The target is the molecular chaperone Hsp31 and glyoxalase 3 from Streptomycetaceae.

Target sequence: MPVMPAVNAAKNVLFVLTSHDVLGRTGAPTGFHLGETAVPWHRLRADGHTVDFVSVRGGRPPVVGHDPADPAQRAFMADPDGGGRLSRTLRPEEVEPGAYAGVFFVGGHGTMWDFRGHPVLHAIGRQVYESGGVLAAICHGPAVLVDLTLSDGSHLVDGRELTAFSNASESMRGLADVVPFPLQTALEEAGASFSAARDRSPHVVVSGRLVTGQNPQSSAGLGDRMAELLLAHPERRP

Starting nanobody, numbered sequentially along the chain: QVQLQESGGGLVQAGGSLRLSCAASGNIESLYTMGWYRQAPGKEREFVAAIIYRTITEYADSVKGRFTISRDNAKNTVYLQMNSLKPEDTAVYYCASNGRTYWGQGTQVTVSS

Computed backbone of the complex, before any changes:
């Protein structure tokens, strides 16, 4: 009788949060998006997975997208393994990539300043992805993918379908001249096949083990696709 | 667009029970939270209970131990079982989803003393 594989075996997933708190020359606050964090977190916890948090500077990262009336955000913030861990997030150098079956780059405009070109975030993403893990990113979190190269020097996104916060959505926010670069354009220049839905519509794209979501409305769908991929992939040996 | 339809309200004596239902239709693949709020005359709408995905439930303190929320994923329907009802539970009960993005039209619950 074959031993059943550990179909529902718990896996550890790393959530990566921006530490950047100022929206460029506007001076307005920015940070990581709480809804884009809490919703996929709940989906993964429903399957028994654990989540660790890292932010670019460690400690307490800046947050946006608070909705205290949202039960999902309230439950997340009240959970010692969720919101309770946000005051003491890991620094990137403290992360052991081999401990994770997936890595999720959470959105928020702050990512546009501190995700792109970050050598340790790139190393984390590369190692998790090349070990057979899931790499996910939502909204502006795909900023990390623009310059992310694999061990052979190729761009991870070259020839891959994906989405992110679109040029159209950025223009509708009046922020095209505020962000350091046009995210969609930068991803296309790295070789990605970009698609987008209408502004504020959910849109999730799966390309092998790469999962991307366009906007906060895509959080539930992104969580579902991550959970499905984590279930479908064979477990990695340490 | 998501549409929410409540049912199951009515008149009940104190100490009695009611079961509310909320059926969701439309673009339901985007839903991650379904739950209940209530509004008594002259008061603000207040949170009652929610279920997040399939397993995580949250309750207002005033209803813990008396109300139970559950979900039938095949029918995309959420239920609120209300036991040991008190006159203070009298309100219009609204189904809501995704952090109060979508709302039903409400169902009246009246608890007589």
């Amino acid at each position: 009788m074959p031993v059943m594989p550990a179909v529902n075996a718990a896996k550890n997933v790393l959530f990566v949060l921006t530490s950047h708190d100022v929206l460029g020359r506007t001076g307005a606050p920015t940070g990581f998006h709480l809804g884009e964090t809490a919703v996929p977190w709940h989906r993964l916890r429903a399957d028994g997975h654990t989540v660790d948090f890292v932010s670019v500077r460690g400690g307490r990262p800046p947050v946006v997208g608070h909705d205290p009336a949202d039960p999902a955000q309230r439950a997340f913030m009240a959970d010692p393994d969720g919101g309770g861990r946000l005051s003491r997030t890991l620094r990137p150098e403290e992360v052991e990539p081999g401990a994770y079956a997936g890595v999720f780059f959470v959105g928020g405009h702050g990512t546009m300043w501190d995700f792109r070109g970050h050598p340790v975030l790139h190393a984390i993403g590369r190692q998790v992805y090349e070990s057979g893990g899931v790499l996910a990113a939502i909204c502006h979190g795909p900023a990390v993918l623009v310059d992310l190269t694999l061990s052979d020097g190729s761009h991870l996104v070259d020839g891959r379908e994906l989405t992110a916060f679109s040029n159209a959505s950025e223009s509708m926010r009046g922020l095209a001249d505020v962000v350091p670069f046009p995210l969609q354009t930068a991803l296309e220049e790295a070789g990605a096949s970009f698609s987008a839905a209408r502004d504020r519509s959910p849109h999730v794209v799966v390309s092998g083990r790469l999962v991307t979501g366009q906007n906060p409305q895509s959080s539930a769908g992104l969580g579902d696709r991550m959970a499905e991929l984590l279930l479908a992939h064979p477990e990695r040996r340490p | 667009q998501v549409q929410l339809q409540e049912s199951g309200g009515g008149l009940v004596q104190a100490g009695g029970s009611l079961r509310l239902s909320c059926a969701a239709s439309g673009n339901i693949e985007s839903l991650y939270t379904m739950g209940w709020y209530r509004q008594a005359p002259g008061k603000e709408r207040e949170f009652v209970a929610a279920i997040i995905y399939r397993t995580i439930t949250e309750y207002a303190d005033s209803v813990k131990g008396r109300f139970t929320i559950s979900r039938d994923n095949a029918k995309n329907t959420v239920y609120l079982q209300m036991n040991s009802l008190k006159p203070e539970d009298t309100a219009v009960y609204y189904c809501a989803s995704n952090g109060r993005t979508y709302w039903g039209q409400g169902t009246q619950v009246t608890v007589s003393s």

Nothing here is measured at the bench: all structures and effects on binding are computed predictions.

## Candidate 1: positions 29 and 56

E29Y + I56D is predicted to destabilize binding. In the starting binder, Glu29 of CDR1 grazes the target's Asp224, and Ile56 of CDR2 grazes its His42. The mutations remove one negative charge and introduce another. The candidate cannot be placed reliably on the target, so neither change can be singled out, and the starting design stays.

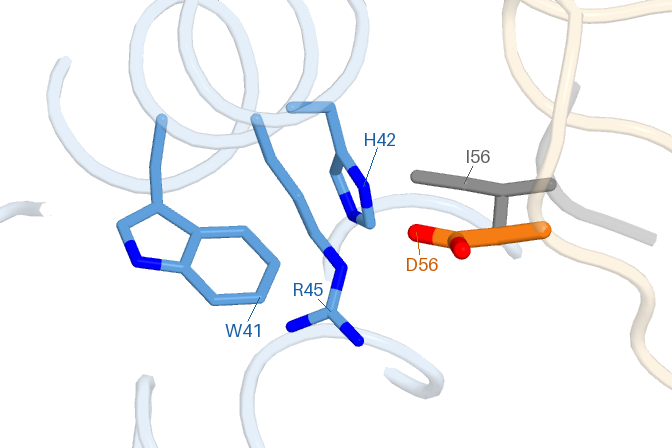
I56D near the target's Trp41, His42 and Arg45, with the old side chain gray, the new one orange and target residues blue. Each close-up shows one of several predicted models, with close polar atoms joined by dashes; the description keeps to bonds found in a majority of the models.

## Candidate 2: position 50

A50G brings a predicted gain in affinity. The binder's Ala50, in CDR2, rests against the target's Pro71, which glycine only brushes. In exchange, the binder's Ile52 now packs against Pro71, and its Glu58 against the target's Arg74. Removing a methyl group probably lets these neighbors settle closer. A50G is carried forward.

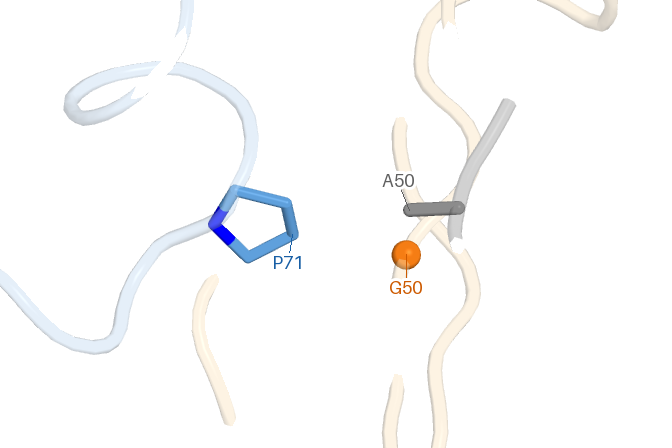
A50G beside the target's Pro71.

## Candidate 3: positions 52 and 58

With I52L + E58S, the binder is expected to bind far more weakly than the best design so far. Its Ile52 sits against the target's His42, Pro71 and Ala72, while its Glu58 lies along Arg74 and Ala75 and forms a salt bridge with the arginine. Leucine branches differently from isoleucine, and serine is short and uncharged. Either could disturb the fit, but no dependable pose emerges to tell us which.

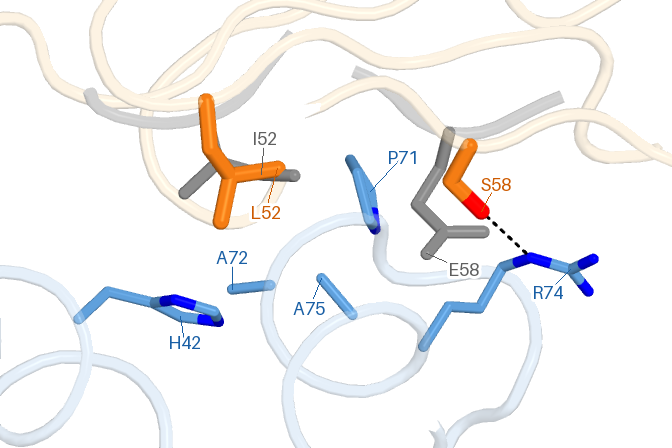
I52L + E58S with the target's His42, Pro71, Ala72, Arg74 and Ala75.

## Candidate 4: positions 33 and 58

The prediction for T33G + E58F is a severe destabilization of binding. Thr33, in the binder's CDR1, packs against the target's Pro71, and glycine leaves no side chain to do so. Phenylalanine at binder position 58 offers bulk but cannot form a salt bridge with the target's Arg74. Both losses may matter, though the new binding arrangement is unresolved.

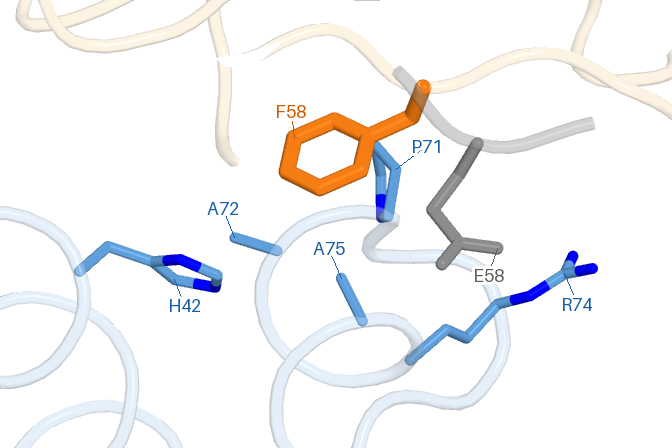
E58F near the target's Pro71, Arg74 and Ala75.

## Candidate 5: position 53

Y53S points to a loss of affinity in the model. The binder's Tyr53, in CDR2, lays its ring against His42 and Arg43 on a target helix. With serine there, the complex has no trustworthy pose. Because this mutation stands alone, it suggests that the large aromatic side chain supplies packing that a small polar one cannot.

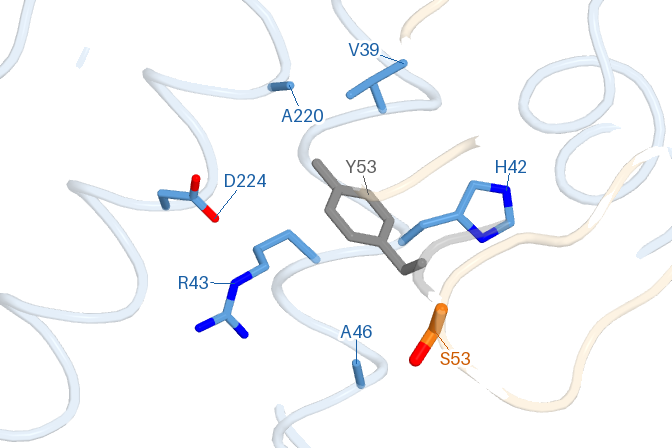
Y53S with target residues including Val39, His42 and Arg43.

## Candidate 6: positions 52 and 99

I52A + G99K is computed to bind much less tightly than the best design so far. Alanine removes most of the side chain that meets the target's His42, Pro71 and Ala72. The binder's Gly99, in CDR3, lightly touches the target's Asp70. Lysine might in principle pair with that acid, but it also adds bulk and restricts the backbone. Without a reliable pose, such pairing remains speculation.

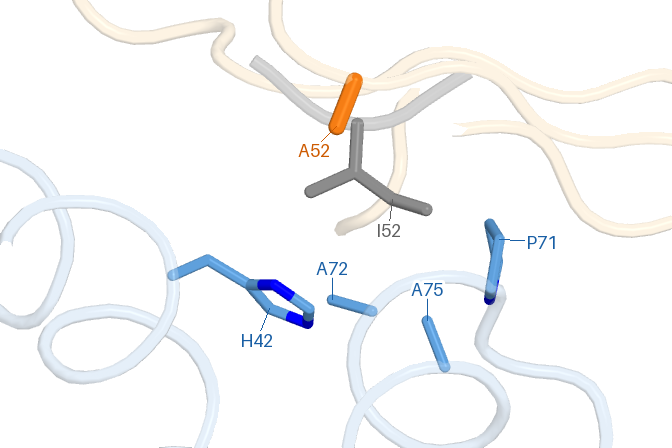
I52A, laid onto the earlier design's pose, with the target's His42, Pro71, Ala72 and Ala75.

## Candidate 7: positions 53 and 58

For Y53D + E58Q, the computed verdict is strongly destabilizing. Aspartate removes the binder's ring from the target's His42 and Arg43. Glutamine keeps the length of the binder's Glu58 but lacks the charge that pairs with the target's Arg74. The candidate finds no convincing placement, and an acid near Arg43 apparently does not make up for what is given away.

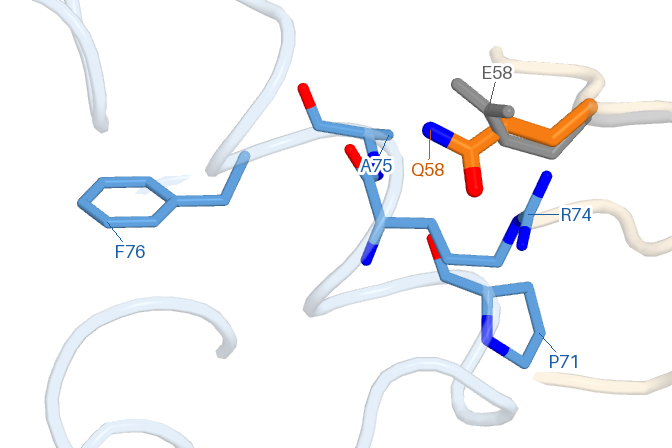
E58Q, laid onto the earlier design's pose, near the target's Pro71, Arg74 and Ala75.

## Candidate 8: positions 52 and 99

I52T + G99L carries a large predicted loss of affinity. Threonine branches like the binder's Ile52, but is a smaller, more polar partner for the target's His42, Pro71 and Ala72. Leucine puts a hydrophobic group where the binder's Gly99 approaches the charged target residue Asp70. Both are plausible mismatches, and the pose is too uncertain to separate them.

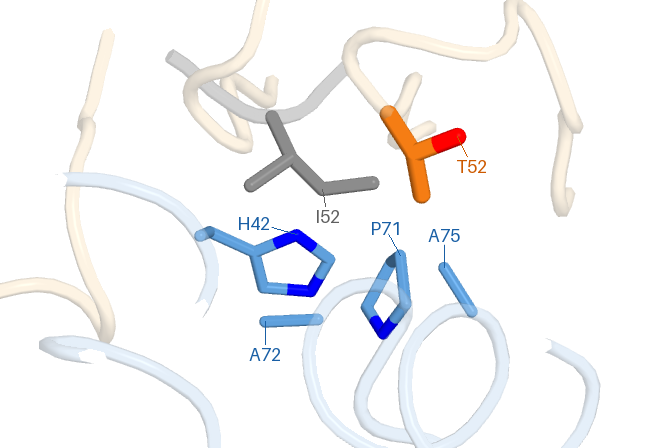
I52T with the target's His42, Pro71, Ala72 and Ala75.

## Candidate 9: positions 54 and 56

With R54G + I56T, predicted binding is far stronger than for the best design so far. Binder position 54 has no lasting contact with the target as either arginine or glycine, and Thr56 skims the target's His42 and Ala75 just as Ile56 does. The contacts therefore do not explain the gain. Glycine may ease the CDR2 turn, and threonine may suit a partly exposed site. Both mutations are kept, and the credit belongs to the pair.

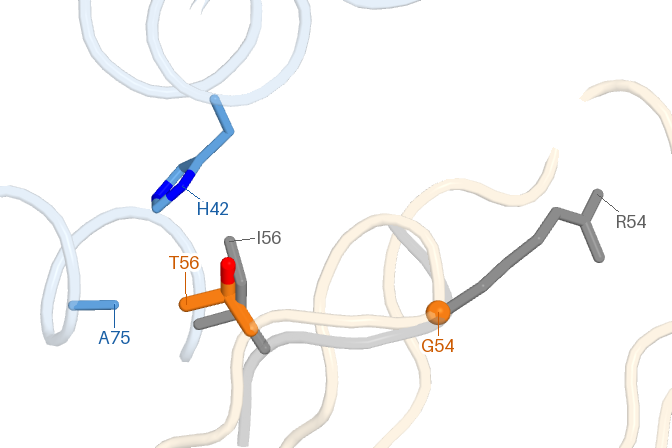
R54G + I56T with the target's His42 and Ala75.

## Candidate 10: positions 32 and 53

Y32I + Y53F sharply destabilizes the modelled complex. The binder's Tyr32, in CDR1, covers the target's Val39 and Ala220, and isoleucine has less reach and no flat ring. Phenylalanine preserves the ring facing the target's His42 and Arg43, dropping only the hydroxyl. No credible pose results, and the pairing leaves open whether that milder change would be tolerated alone.

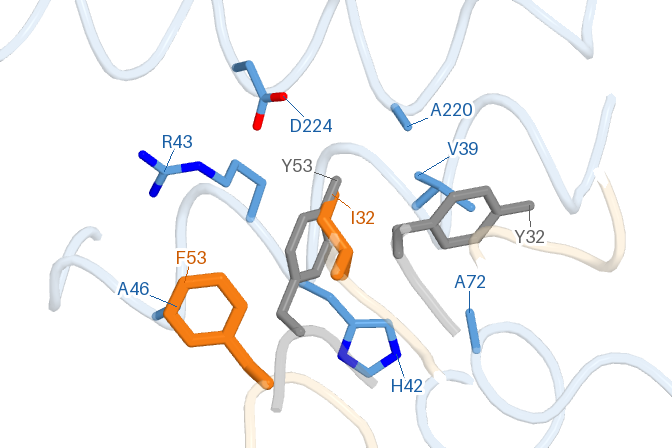
Y32I + Y53F with target residues including Val39, His42, Arg43 and Ala220.

## Candidate 11: position 32

Y32K registers as a predicted loss of affinity. The binder's new Lys32 forms a salt bridge with the target's Asp224, but gives up the tyrosine's packing against Val39 and Ala220. The likely lesson is that an ion pair, whose partners must shed water to meet, can be worth less than the nonpolar contact it replaces.

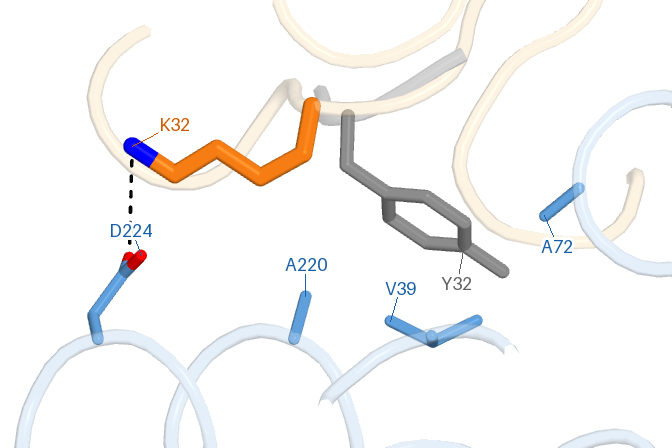
Y32K with the target's Val39, Ala72, Ala220 and Asp224.

## Candidate 12: positions 50 and 100

G50I + R100K is expected to bind far more weakly than the best design so far. The binder's Ile50 presses against the target's Pro71. In CDR3, Arg100 forms a salt bridge with the target's Asp67 and packs against Ala69, whereas Lys100 holds no steady contact despite having the same charge.

The binder also shifts. Its framework residue Tyr37 loses both its packing against the target's Ala69 and its hydrogen bond to that residue's backbone, and its Phe47 leaves Pro71. The binder's Tyr32 gains a hydrogen bond to Asp70 and packing against Ala72, and its Thr55 meets Ala46, but these evidently do not compensate. Crowding at position 50, loss of the arginine, or both could drive the shift.

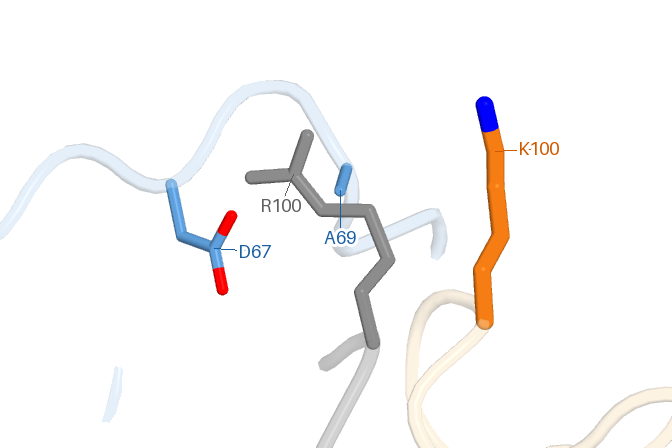
R100K beside the target's Asp67 and Ala69.

## Candidate 13: positions 52 and 53

I52R + Y53K is judged highly destabilizing for binding in the prediction. Two packing residues of the binder's CDR2 become long and positively charged. Arginine would have to fit among the target's His42, Pro71 and Ala72, and lysine would face the like-charged Arg43. Poor fit and repulsion are reasonable suspects, although there is no firm pose to confirm them.

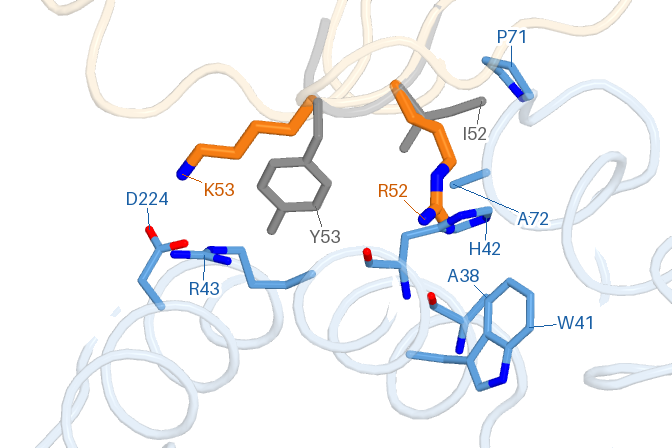
I52R + Y53K, laid onto the earlier design's pose, with target residues including His42, Arg43, Pro71 and Ala72.

## Candidate 14: positions 52 and 56

The model signals a steep affinity loss for I52T + T56L, and again cannot settle on a pose. Leucine adds nonpolar bulk where the binder's Thr56 skims the target's His42 and Ala75. Threonine at binder position 52 has now fared badly with two different partners, which suggests, without proving, that it poorly replaces isoleucine against the target's His42, Pro71 and Ala72.

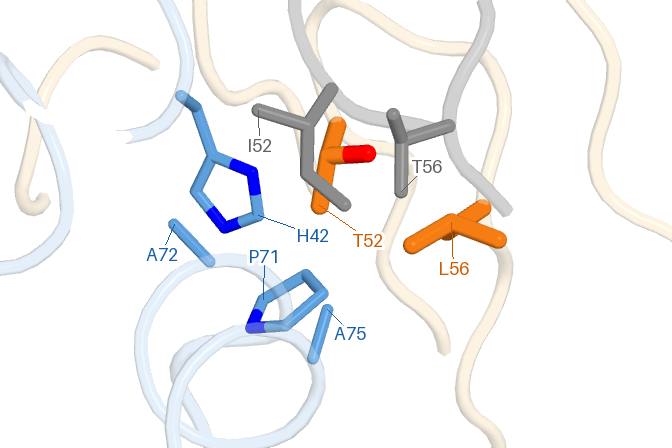
I52T + T56L with the target's His42, Pro71, Ala72 and Ala75.

## Candidate 15: position 58

With E58D, the binder is predicted to bind more weakly than the best design so far. Its Asp58 keeps both the salt bridge and the packing with the target's Arg74, but no longer packs against Ala75. Since the side chain is just one methylene shorter, this comparison suggests that glutamate contributes reach as well as charge.

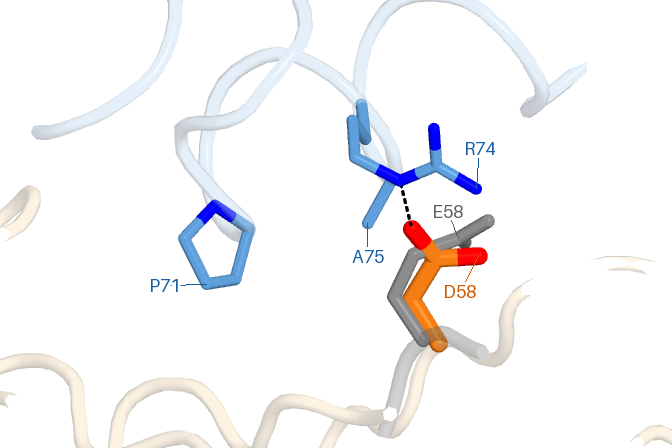
E58D with the target's Pro71, Arg74 and Ala75.

## Candidate 16: positions 53 and 56

Y53S + T56I greatly destabilizes binding in the calculation. The binder's Ser53 only grazes the target's His42 and Ala46, in place of tyrosine's packing against His42 and Arg43. The restored Ile56 brushes Ala75 but not His42, and the binder's Ile52 loses its contact with the target's Ala72. This agrees with the result for Y53S alone, though undoing I56T may add to the cost.

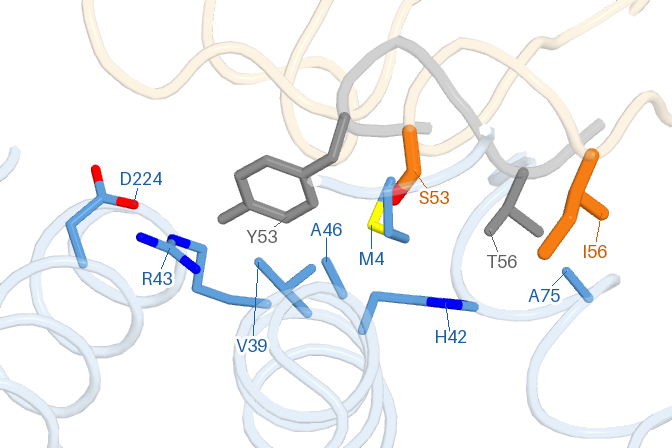
Y53S + T56I with target residues including His42, Arg43, Ala46 and Ala75.

## Candidate 17: positions 31 and 55

L31I + T55V yields a predicted gain in affinity. Neither binder position, 31 in CDR1 or 55 in CDR2, touches the target consistently before or after, so the contacts offer no explanation. An indirect effect on loop shape is possible, from either mutation or both. The pair is kept.

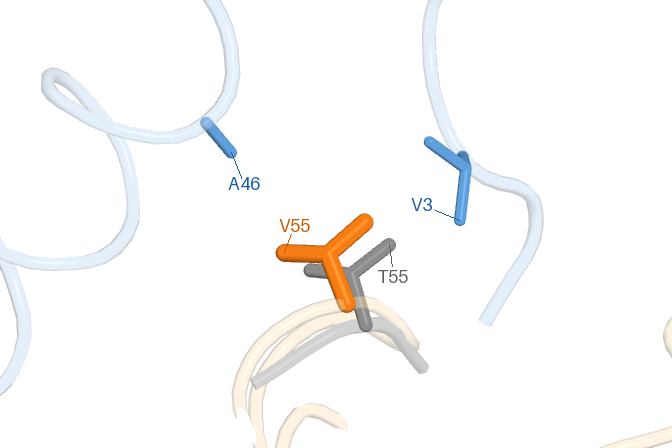
T55V with the target's Val3 and Ala46.

## What the predictions favor

The best design overall is candidate 17, which carries L31I + A50G + R54G + T55V + I56T. It is predicted to bind far better than the starting nanobody, with moderate confidence in the modelled interface.

Final sequence: QVQLQESGGGLVQAGGSLRLSCAASGNIESIYTMGWYRQAPGKEREFVAGIIYGVTTEYADSVKGRFTISRDNAKNTVYLQMNSLKPEDTAVYYCASNGRTYWGQGTQVTVSS

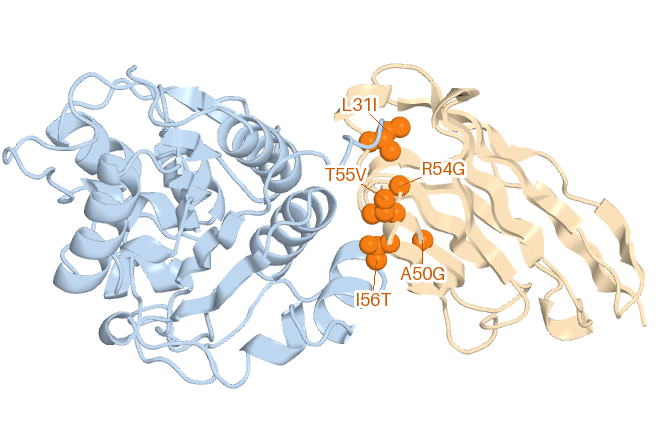
The final complex, with the target pale blue, the binder pale orange and side chains that differ from the start shown as orange spheres.

On the target's helices, the predictions favor broad packing. The binder's Tyr32 covers Val39 and Ala220, its Tyr53 lies against His42 and Arg43, and its hydrophobic Ile52 spans His42, Pro71 and Ala72. The target's Pro71 is also met by the binder's Thr33 and Phe47, and glycine is preferred at nearby binder position 50.

The charged contacts appear to need the right shape as well as the right sign. The binder's Glu58 pairs with the target's Arg74 while reaching Ala75, and the backbone of its Tyr59 hydrogen-bonds to the same arginine. On the neighboring target loop, the binder's Arg100 pairs with Asp67 and joins its Tyr37 in hydrogen-bonding to the backbone of Ala69.

The predictions argue against trading the binder's Tyr32 for a charge, shrinking Tyr53 or shortening Glu58. Replacing Ile52, Thr33 or Arg100, or adding bulk at positions 50 or 99, also looks risky, although these changes are tried only in pairs. The favored route is to keep the main contact side chains and adjust the loop residues around them.